# Mutational analysis of a minibinder against Ail/OmpX

The target is Ail/OmpX from Enterobacterales.

Target sequence: MKSSIKVATLFMLAGMSGMAAANDTKSTVSLGYAFSNYKGNLSGNSPGANIKYNWEDLNSKWGVIGSVTRTSSDLKINNSDLKGSISHLSVLAGPSYAVSDMVSLYGLVGISHDRIKFPSEIGGADSVNSFAYGAGVRVTPISNWSVDLSYENMRNNRSEKTSEPLKIGTWAIGVGYSF

Starting binder sequence: SKEEENKIMGRIFALFTLAILGGDDYEEAEKFLEEIANSDNPDYKIAKIFAKIGLKVIKELKQ

Predicted starting complex, target first:
Amino acid sequence: MKSSIKVATLFMLAGMSGMAAANDTKSTVSLGYAFSNYKGNLSGNSPGANIKYNWEDLNSKWGVIGSVTRTSSDLKINNSDLKGSISHLSVLAGPSYAVSDMVSLYGLVGISHDRIKFPSEIGGADSVNSFAYGAGVRVTPISNWSVDLSYENMRNNRSEKTSEPLKIGTWAIGVGYSF
Amino acid sequence: SKEEENKIMGRIFALFTLAILGGDDYEEAEKFLEEIANSDNPDYKIAKIFAKIGLKVIKELKQ
């Protein structure tokens, strides 16, 4: 995979962390667990991780939040000893609003990239990009510490290997710190 | 100092993001997170907490 994408991502996230020092803004970073539940031609659930970065303007209470989630698990082929895997990746962003000193709400839209792998004997790998959307809440009960809870859905475009859309719902829960 | 810890926090989240985006960089992320998690520097209290959380999450991803 390309090193320049890695460098650009690091640079943007490091820059966002530097913005946390701005006087009239609040930056919150969150790290936690995610759990995807999927249905369609395949069903099951996948554990994973979530990271969020939220920048808020303290004067207007509006802000921007970004979210990256990955979940994965193994699959079994029905009536077979063959195994595969599914990987779900989402990159979402959207507005946030601080409804009180303790609570912020946010909405999310973006893209998911879902990859299904099978042994090459039965089809190899397939991937699809889909629209994803979600919403969540951040609660800051103590000083700069917060708890983050979100839910996202994705609507899958049909792939050549499936006749039905794949639907994925993902919960995420995490701990955040504000700068 | 606060500025120093903020830079470390940024690196923690950047490395974690790259790991979950690409899936190939867990080793680099784990190495840095372990370094911070085991640090004796009292200025890294918050960074140490997130490093420990990140290590636990990465271990779950590798299963």
């Amino acid at each position: 995979m390309k090193s320049s994408i890695k460098v650009a991502t690091l640079f943007m996230l490091a820059g966002m962390s530097g913005m946390a020092a701005a006087n009239d803004t609040k930056s919150t970073v969150s790290l936690g667990y995610a759990f995807s539940n999927y249905k369609g031609n395949l069903s099951g659930n996948s554990p994973g991780a979530n990271i969020k970065y939220n920048w808020e303007d303290l004067n207007s209470k509006w802000g921007v939040i970004g979210s990256v989630t990955r979940t994965s698990s193994d699959l079994k082929i029905n009536n077979s000893d063959l195994k595969g895997s599914i990987s779900h990746l989402s990159v979402l962003a959207g507005p946030s609003y601080a409804v009180s000193d303790m609570v912020s709400l946010y909405g999310l839209v973006g893209i998911s990239h879902d990859r299904i792998k099978f042994p090459s004997e039965i089809g190899g790998a397939d991937s699809v990009n889909s629209f994803a959307y979600g919403a969540g809440v951040r609660v800051t009960p103590i000083s700069n510490w917060s708890v983050d809870l979100s839910y996202e859905n994705m609507r899958n475009n049909r792939s050549e290997k499936t006749s039905e859309p794949l639907k994925i719902g993902t919960w995420a829960i995490g701990v955040g710190y504000s700068f | 100092s606060k500025e120093e810890e903020n830079k470390i926090m940024g690196r923690i989240f950047a490395l974690f993001t790259l790991a979950i985006l690409g899936g190939d960089d867990y080793e680099e992320a784990e190495k840095f997170l372990e370094e911070i998690a085991n640090s004796d520097n009292p200025d890294y209290k918050i960074a140490k907490i997130f490093a420990k959380i990140g290590l636990k999450v990465i271990k779950e991803l590798k299963q």

All structures and binding outcomes here are computed predictions, not measurements.

## 1. p.Leu21Arg

Where p.Leu21Arg is made in helix 1, the binder's predicted affinity slips. Leu21 lies against target Val68 and Leu89 and forms a backbone hydrogen bond to target Arg70, whereas the arginine design cannot be placed reliably. A positive charge may be poorly suited to hydrophobic surroundings bordered by another arginine. The starting design remains the incumbent.

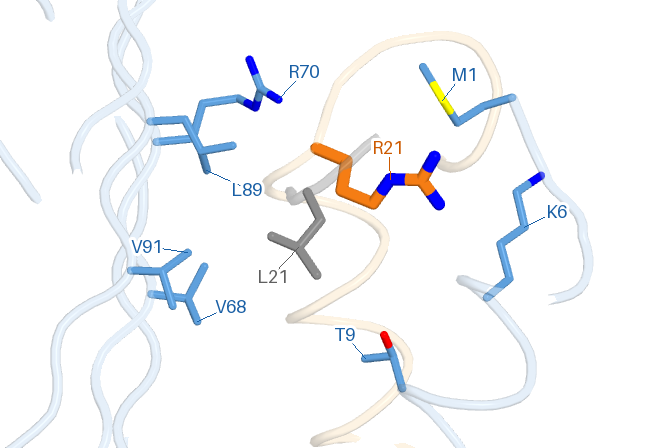
The p.Leu21Arg design is overlaid on the earlier pose, with the old side chain gray, the new one orange, and target residues including Val68, Arg70 and Leu89 blue. In every panel, a dashed line is a polar contact in that particular model; some don't hold up in repeat predictions, and the text doesn't count them.

## 2. p.Ile53Leu

If the binder takes on p.Ile53Leu in helix 3, its engagement with the target will likely be enhanced. Both isomers contact target Leu31, and binder Leu18 loses its packing against target Lys6. These contacts do not explain the gain, although leucine's greater helix propensity may contribute. This design becomes the incumbent.

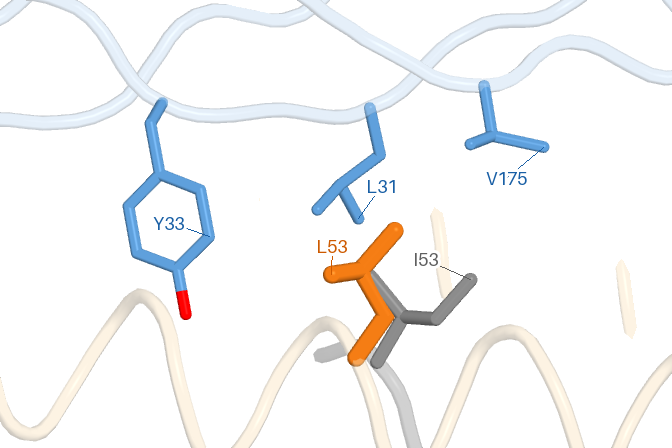
The p.Ile53Leu site is shown with target Leu31, Tyr33 and Val175.

## 3. p.Met9Phe

In terms of predicted binding, p.Met9Phe in helix 1 makes the design far inferior to the incumbent. Met9 only grazes target Met16 in the incumbent, and the phenylalanine design has no dependable binding mode. A rigid ring might fit less readily than flexible methionine, but so faint a contact explains little. Met9 is retained.

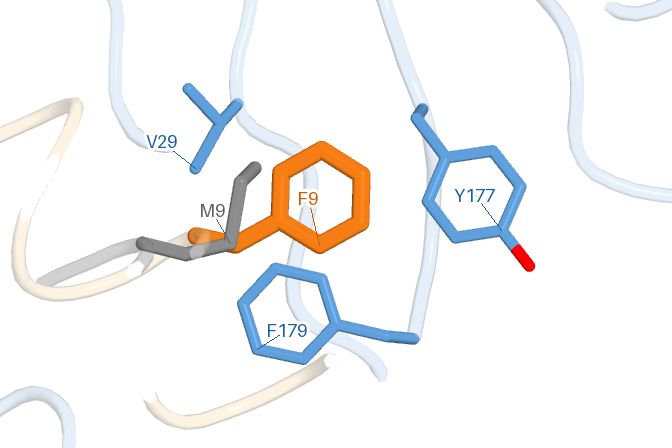
Target Val29, Tyr177 and Phe179 are drawn with p.Met9Phe.

## 4. p.Phe50Asp

Modeling suggests that, upon p.Phe50Asp, the binder loses much of its affinity. From helix 3, Phe50 spans target Leu31, Trp145, Val175, Gly176 and Tyr177; with aspartate, no convincing complex emerges. Replacing a broad ring with a short carboxylate probably removes packing and places a charge against a largely nonpolar surface. The mutation is discarded.

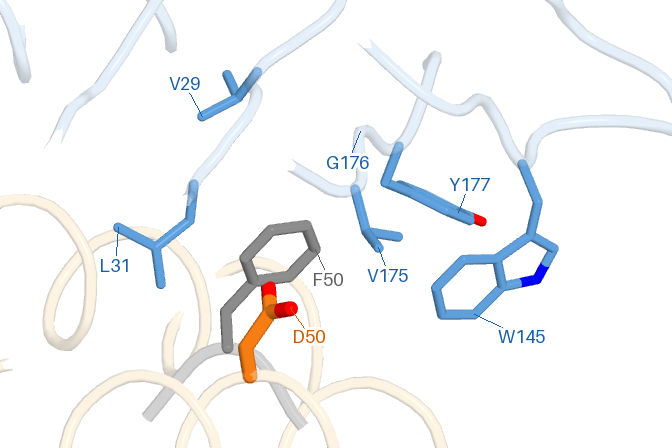
The p.Phe50Asp site appears with target Leu31, Trp145, Val175 and Tyr177.

## 5. p.Asn6Ser

The computed effect of p.Asn6Ser on binding is strongly unfavorable. In the incumbent, Asn6 of helix 1 makes only marginal contact with target Ala20, and the shorter serine leaves the binder's placement uncertain. That contact cannot account for the size of the loss. Asn6 stays.

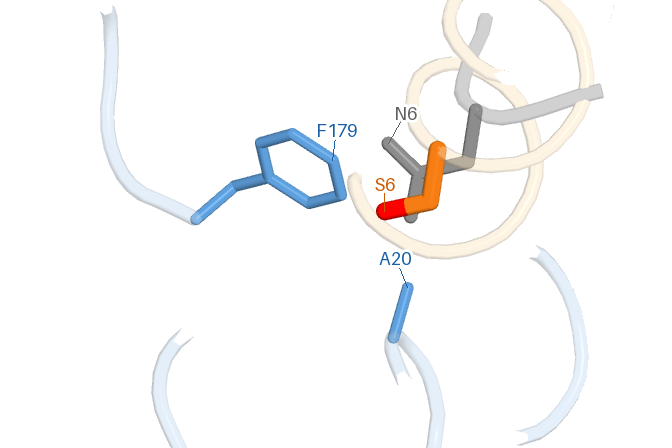
The view of p.Asn6Ser includes target Ala20 and Phe179.

## 6. p.Lys7Ile

Where p.Lys7Ile is made, modeled affinity falls sharply. Lys7, in helix 1, merely brushes target Leu13 and Ser17, and the isoleucine design finds no well-defined orientation. Exchanging a flexible, charged residue for a branched hydrophobic one may disturb the helix, but the contacts give no clear cause. The incumbent stands.

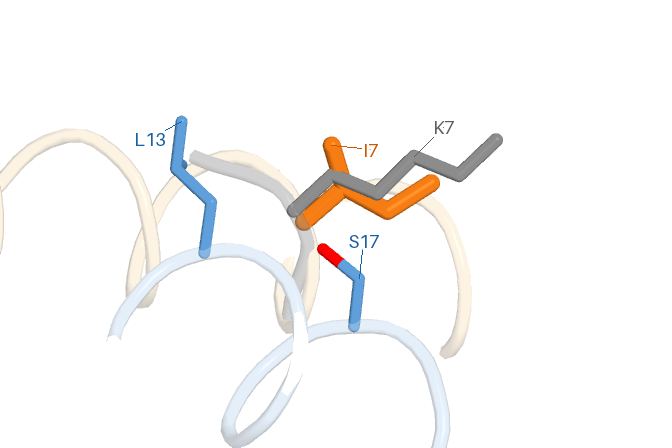
Target Leu13 and Ser17 are shown beside p.Lys7Ile.

## 7. p.Leu21Met

If the binder takes on p.Leu21Met, its engagement is expected to improve. The backbone hydrogen bond to target Arg70 persists, while leucine's packing against target Val68 disappears, so added contact does not explain the gain. Methionine, flexible like arginine but uncharged, may simply be easier to accommodate here. The new incumbent carries p.Leu21Met and p.Ile53Leu.

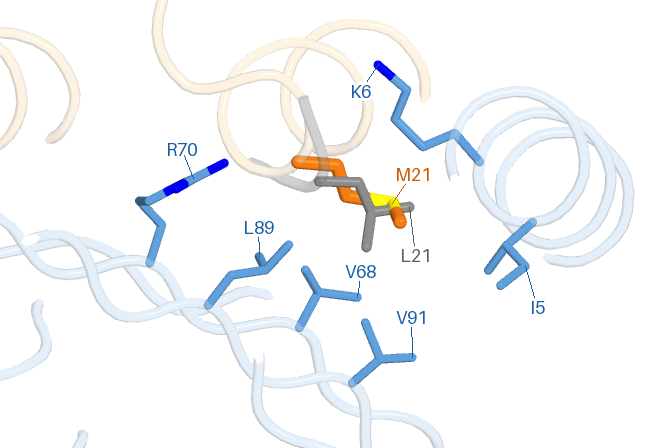
The p.Leu21Met site is drawn with target Val68, Arg70, Leu89 and Val91.

## 8. p.Phe16Leu

In terms of predicted binding, p.Phe16Leu in helix 1 makes the design far superior to the incumbent. Phenylalanine touches target Leu31, Ala49 and Ile51, of which leucine keeps only Leu31. Elsewhere, binder Ala14, Leu18 and Ile20 gain packing against target Leu13, Thr9 and Ala49, respectively, although Ile20 leaves target Val68. The smaller side chain plausibly lets the rest of the helix settle more snugly. The mutation joins the incumbent.

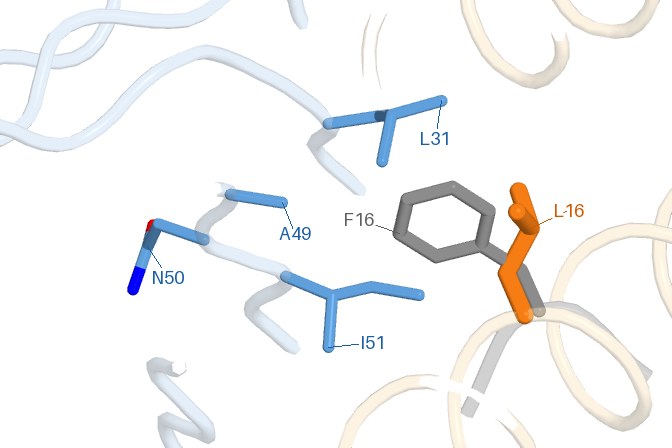
Target Leu31, Ala49, Asn50 and Ile51 appear with p.Phe16Leu.

## 9. p.Phe50His

Modeling suggests that, upon p.Phe50His, the binder loses considerable affinity. Histidine retains target Trp145 but gives up Leu31, Val175, Gly176 and Tyr177. Aromaticity alone seems insufficient, since this smaller, more polar ring covers little of the hydrophobic patch. Phe50 is kept.

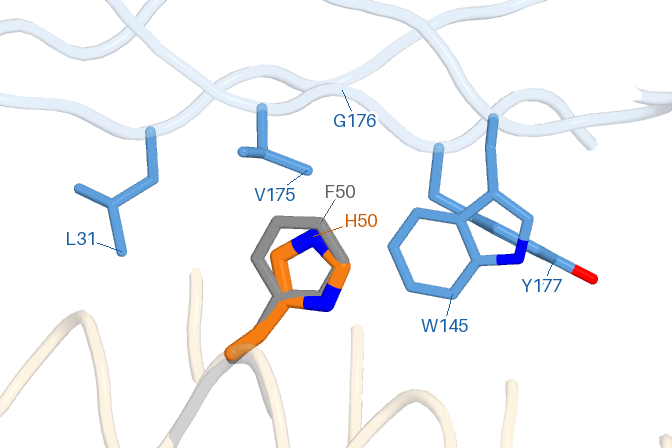
The view of p.Phe50His includes target Leu31, Trp145 and Tyr177.

## 10. p.Phe50Leu

The predicted effect of p.Phe50Leu on binding is unfavorable. Of phenylalanine's partners, leucine also keeps only target Trp145. Binder Ile20 gains target Val68 and Thr69, but binder Phe13 loses target Ser30 and Leu31, and binder Leu18 loses target Thr9. The penalty is milder than with histidine or aspartate, suggesting that hydrophobicity helps but that the phenyl ring's breadth matters too. The incumbent is unchanged.

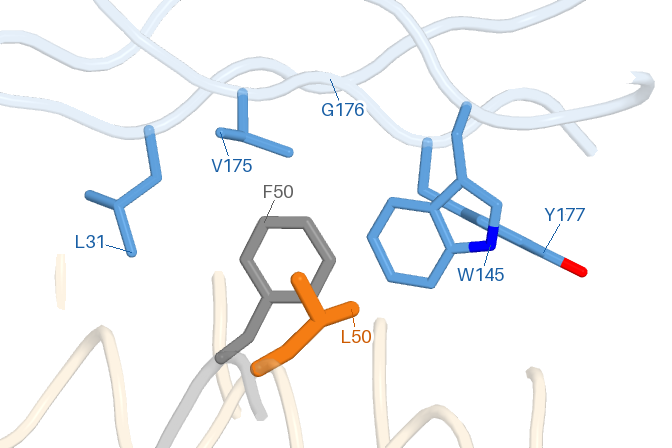
The p.Phe50Leu site is shown with target Trp145, Val175, Gly176 and Tyr177.

## 11. p.Lys56Met

Where p.Lys56Met is made in helix 3, computed affinity is essentially preserved. Methionine rests against target Tyr33, which lysine scarcely reaches, and binder Thr17 gains target Met12. However, binder Leu53 loses its own contact with Tyr33, so the new packing may only replace the old. The mutation is not carried forward.

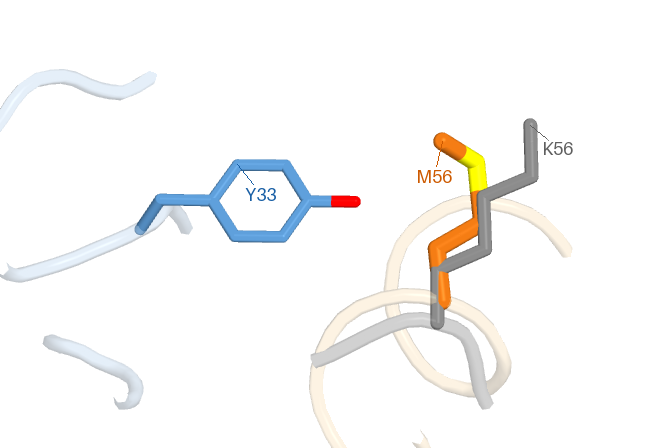
Target Tyr33 is drawn beside p.Lys56Met.

## 12. p.Val57Phe

If the binder takes on p.Val57Phe in helix 3, its engagement is expected to be impaired. Both residues contact target Leu31, Gly32, Tyr33 and Ala49. With phenylalanine, however, binder Ile20 loses Ala49, and binder Leu53 and Glu60 lose Tyr33. The extra bulk probably holds its neighbors away from a surface that valine already covers. Val57 remains.

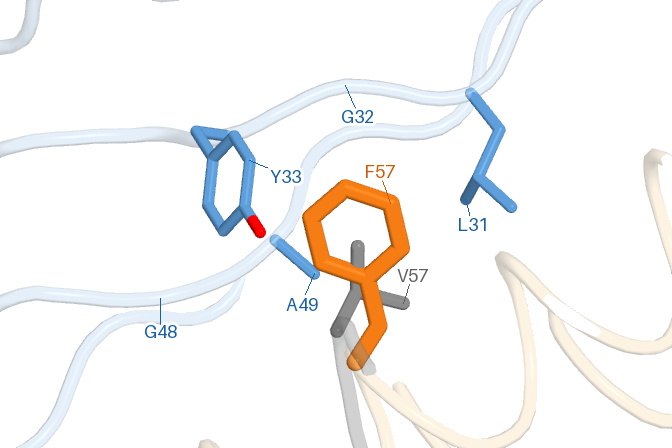
The p.Val57Phe site appears with target Leu31, Gly32, Tyr33 and Ala49.

## 13. p.Thr17Asn

In terms of modeled binding, p.Thr17Asn in helix 1 leaves the design far behind the incumbent. Thr17 hydrogen-bonds to target Tyr53. The asparagine design sits differently, with Asn17 hydrogen-bonding to the backbone of target Val91 and Ile111 and lying against Val91. These new bonds apparently do not compensate for leaving the original arrangement. Thr17 is retained.

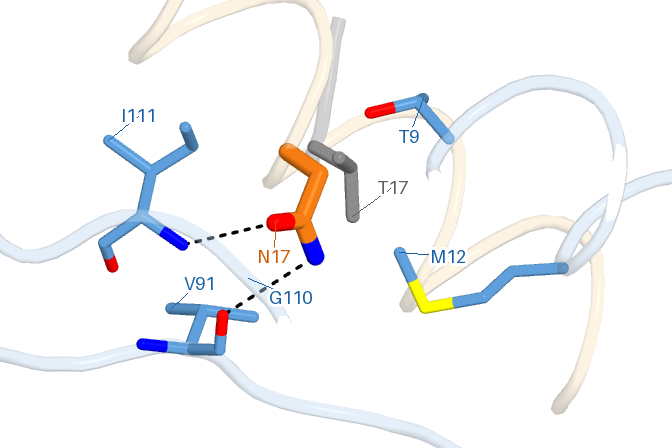
For p.Thr17Asn, the earlier binder is overlaid on the new pose, with target Thr9, Met12, Val91 and Ile111 drawn.

## 14. p.Ile49Thr

Modeling suggests that, upon p.Ile49Thr in helix 3, the binder retains about the same affinity. Either residue leans on target Trp145. Threonine keeps isoleucine's β-branching and a methyl group, which may be all that this contact requires. The incumbent keeps Ile49.

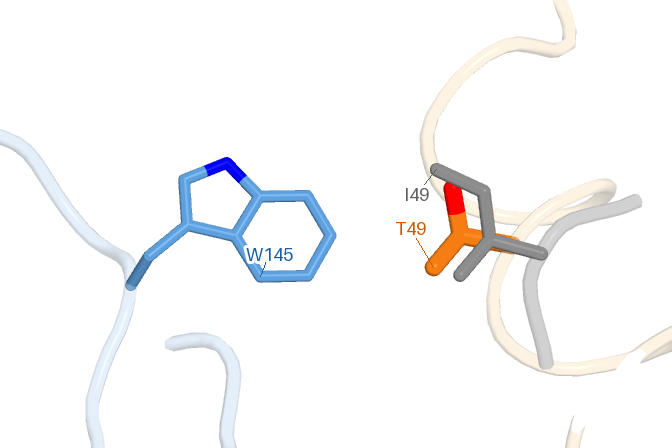
Target Trp145 is shown next to p.Ile49Thr.

## 15. p.Ile20Asp

The computed effect of p.Ile20Asp on binding is severely unfavorable. Ile20, in helix 1, contacts target Ala49, Ile51 and Arg70 and forms a backbone hydrogen bond to Arg70. The aspartate design adopts another orientation, with Asp20 against target Ile111. The cost of burying a carboxylate probably outweighs any attraction to the arginine. The mutation is discarded.

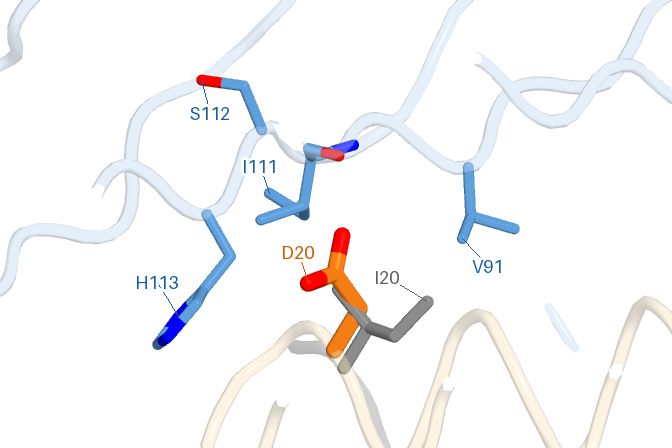
For p.Ile20Asp, the earlier binder is superimposed on the new pose beside target Val91, Ile111, Ser112 and His113.

## 16. p.Leu18Asn

Where p.Leu18Asn is made in helix 1, predicted affinity is roughly unchanged. Leucine packs against Lys6, Thr9 and Leu10 of a target helix, whereas asparagine only skims target Ile5, Lys6 and Thr9. This packing therefore seems to contribute little. Leu18 stays in the incumbent.

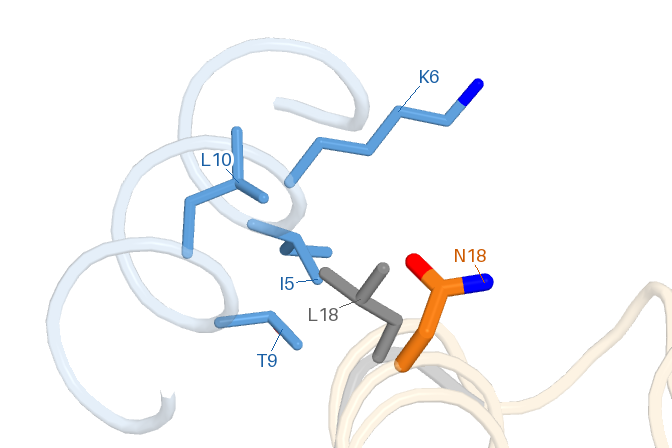
The view of p.Leu18Asn includes target Ile5, Lys6, Thr9 and Leu10.

## 17. p.Ile46Lys

If the binder takes on p.Ile46Lys in helix 3, its engagement is expected to be preserved. Lysine keeps isoleucine's contacts with target Trp145 and Tyr177 and adds Phe179, perhaps because its long aliphatic stem can lie along aromatic rings. Binder Glu60 gains target Pro47, while binder Leu18 and Val57 lose target Thr9 and Leu31, respectively. The changes appear to balance, and the mutation is not adopted.

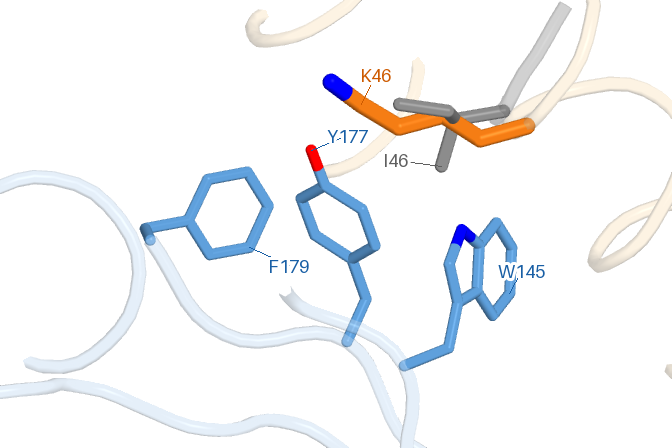
Target Trp145, Tyr177 and Phe179 are drawn with p.Ile46Lys.

## Final design and target preferences

The best design overall is design 8, combining p.Phe16Leu, p.Leu21Met and p.Ile53Leu. It is predicted to bind far better than the starting binder, with a confidently modeled interface.

Final binder sequence: SKEEENKIMGRIFALLTLAIMGGDDYEEAEKFLEEIANSDNPDYKIAKIFAKLGLKVIKELKQ

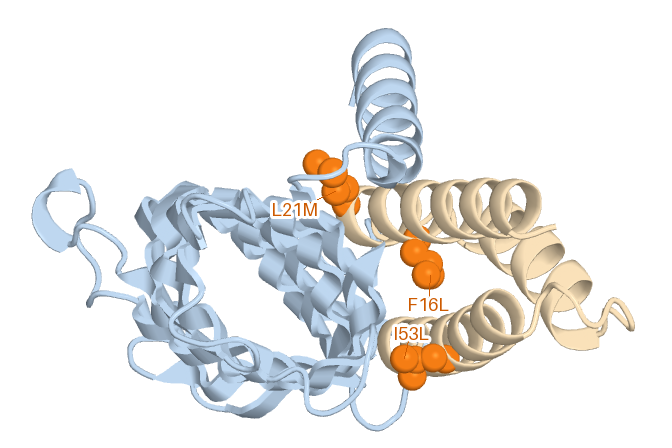
The final complex shows the target in pale blue, the binder in pale orange, and side chains that differ from the start as orange spheres.

The predictions favor a closely fitted, largely hydrophobic face formed by binder helices 1 and 3. They prefer a broad nonpolar ring at position 50, covering target Leu31, Trp145 and Val175 to Tyr177, and an aliphatic residue at position 20, against target Ala49 and Ile51. They also favor Thr17, which hydrogen-bonds to target Tyr53. Binder Phe13 packs extensively and binder Asp25 forms a salt bridge with target Lys6, but neither is tested by mutation.

Around this core, the models prefer moderately sized, uncharged binder side chains: leucine at 16 and 53, methionine at 21 and valine at 57. Positions 18, 46, 49 and 56 each tolerate the substitution tried. Binder Asn6 and Met9, which meet target Phe179 in the final model, are best retained along with Lys7, although their sensitivity is not well explained. The predictions disfavor aspartate at 20, arginine at 21, asparagine at 17, smaller or polar residues at 50, and bulky rings at 9, 16 and 57.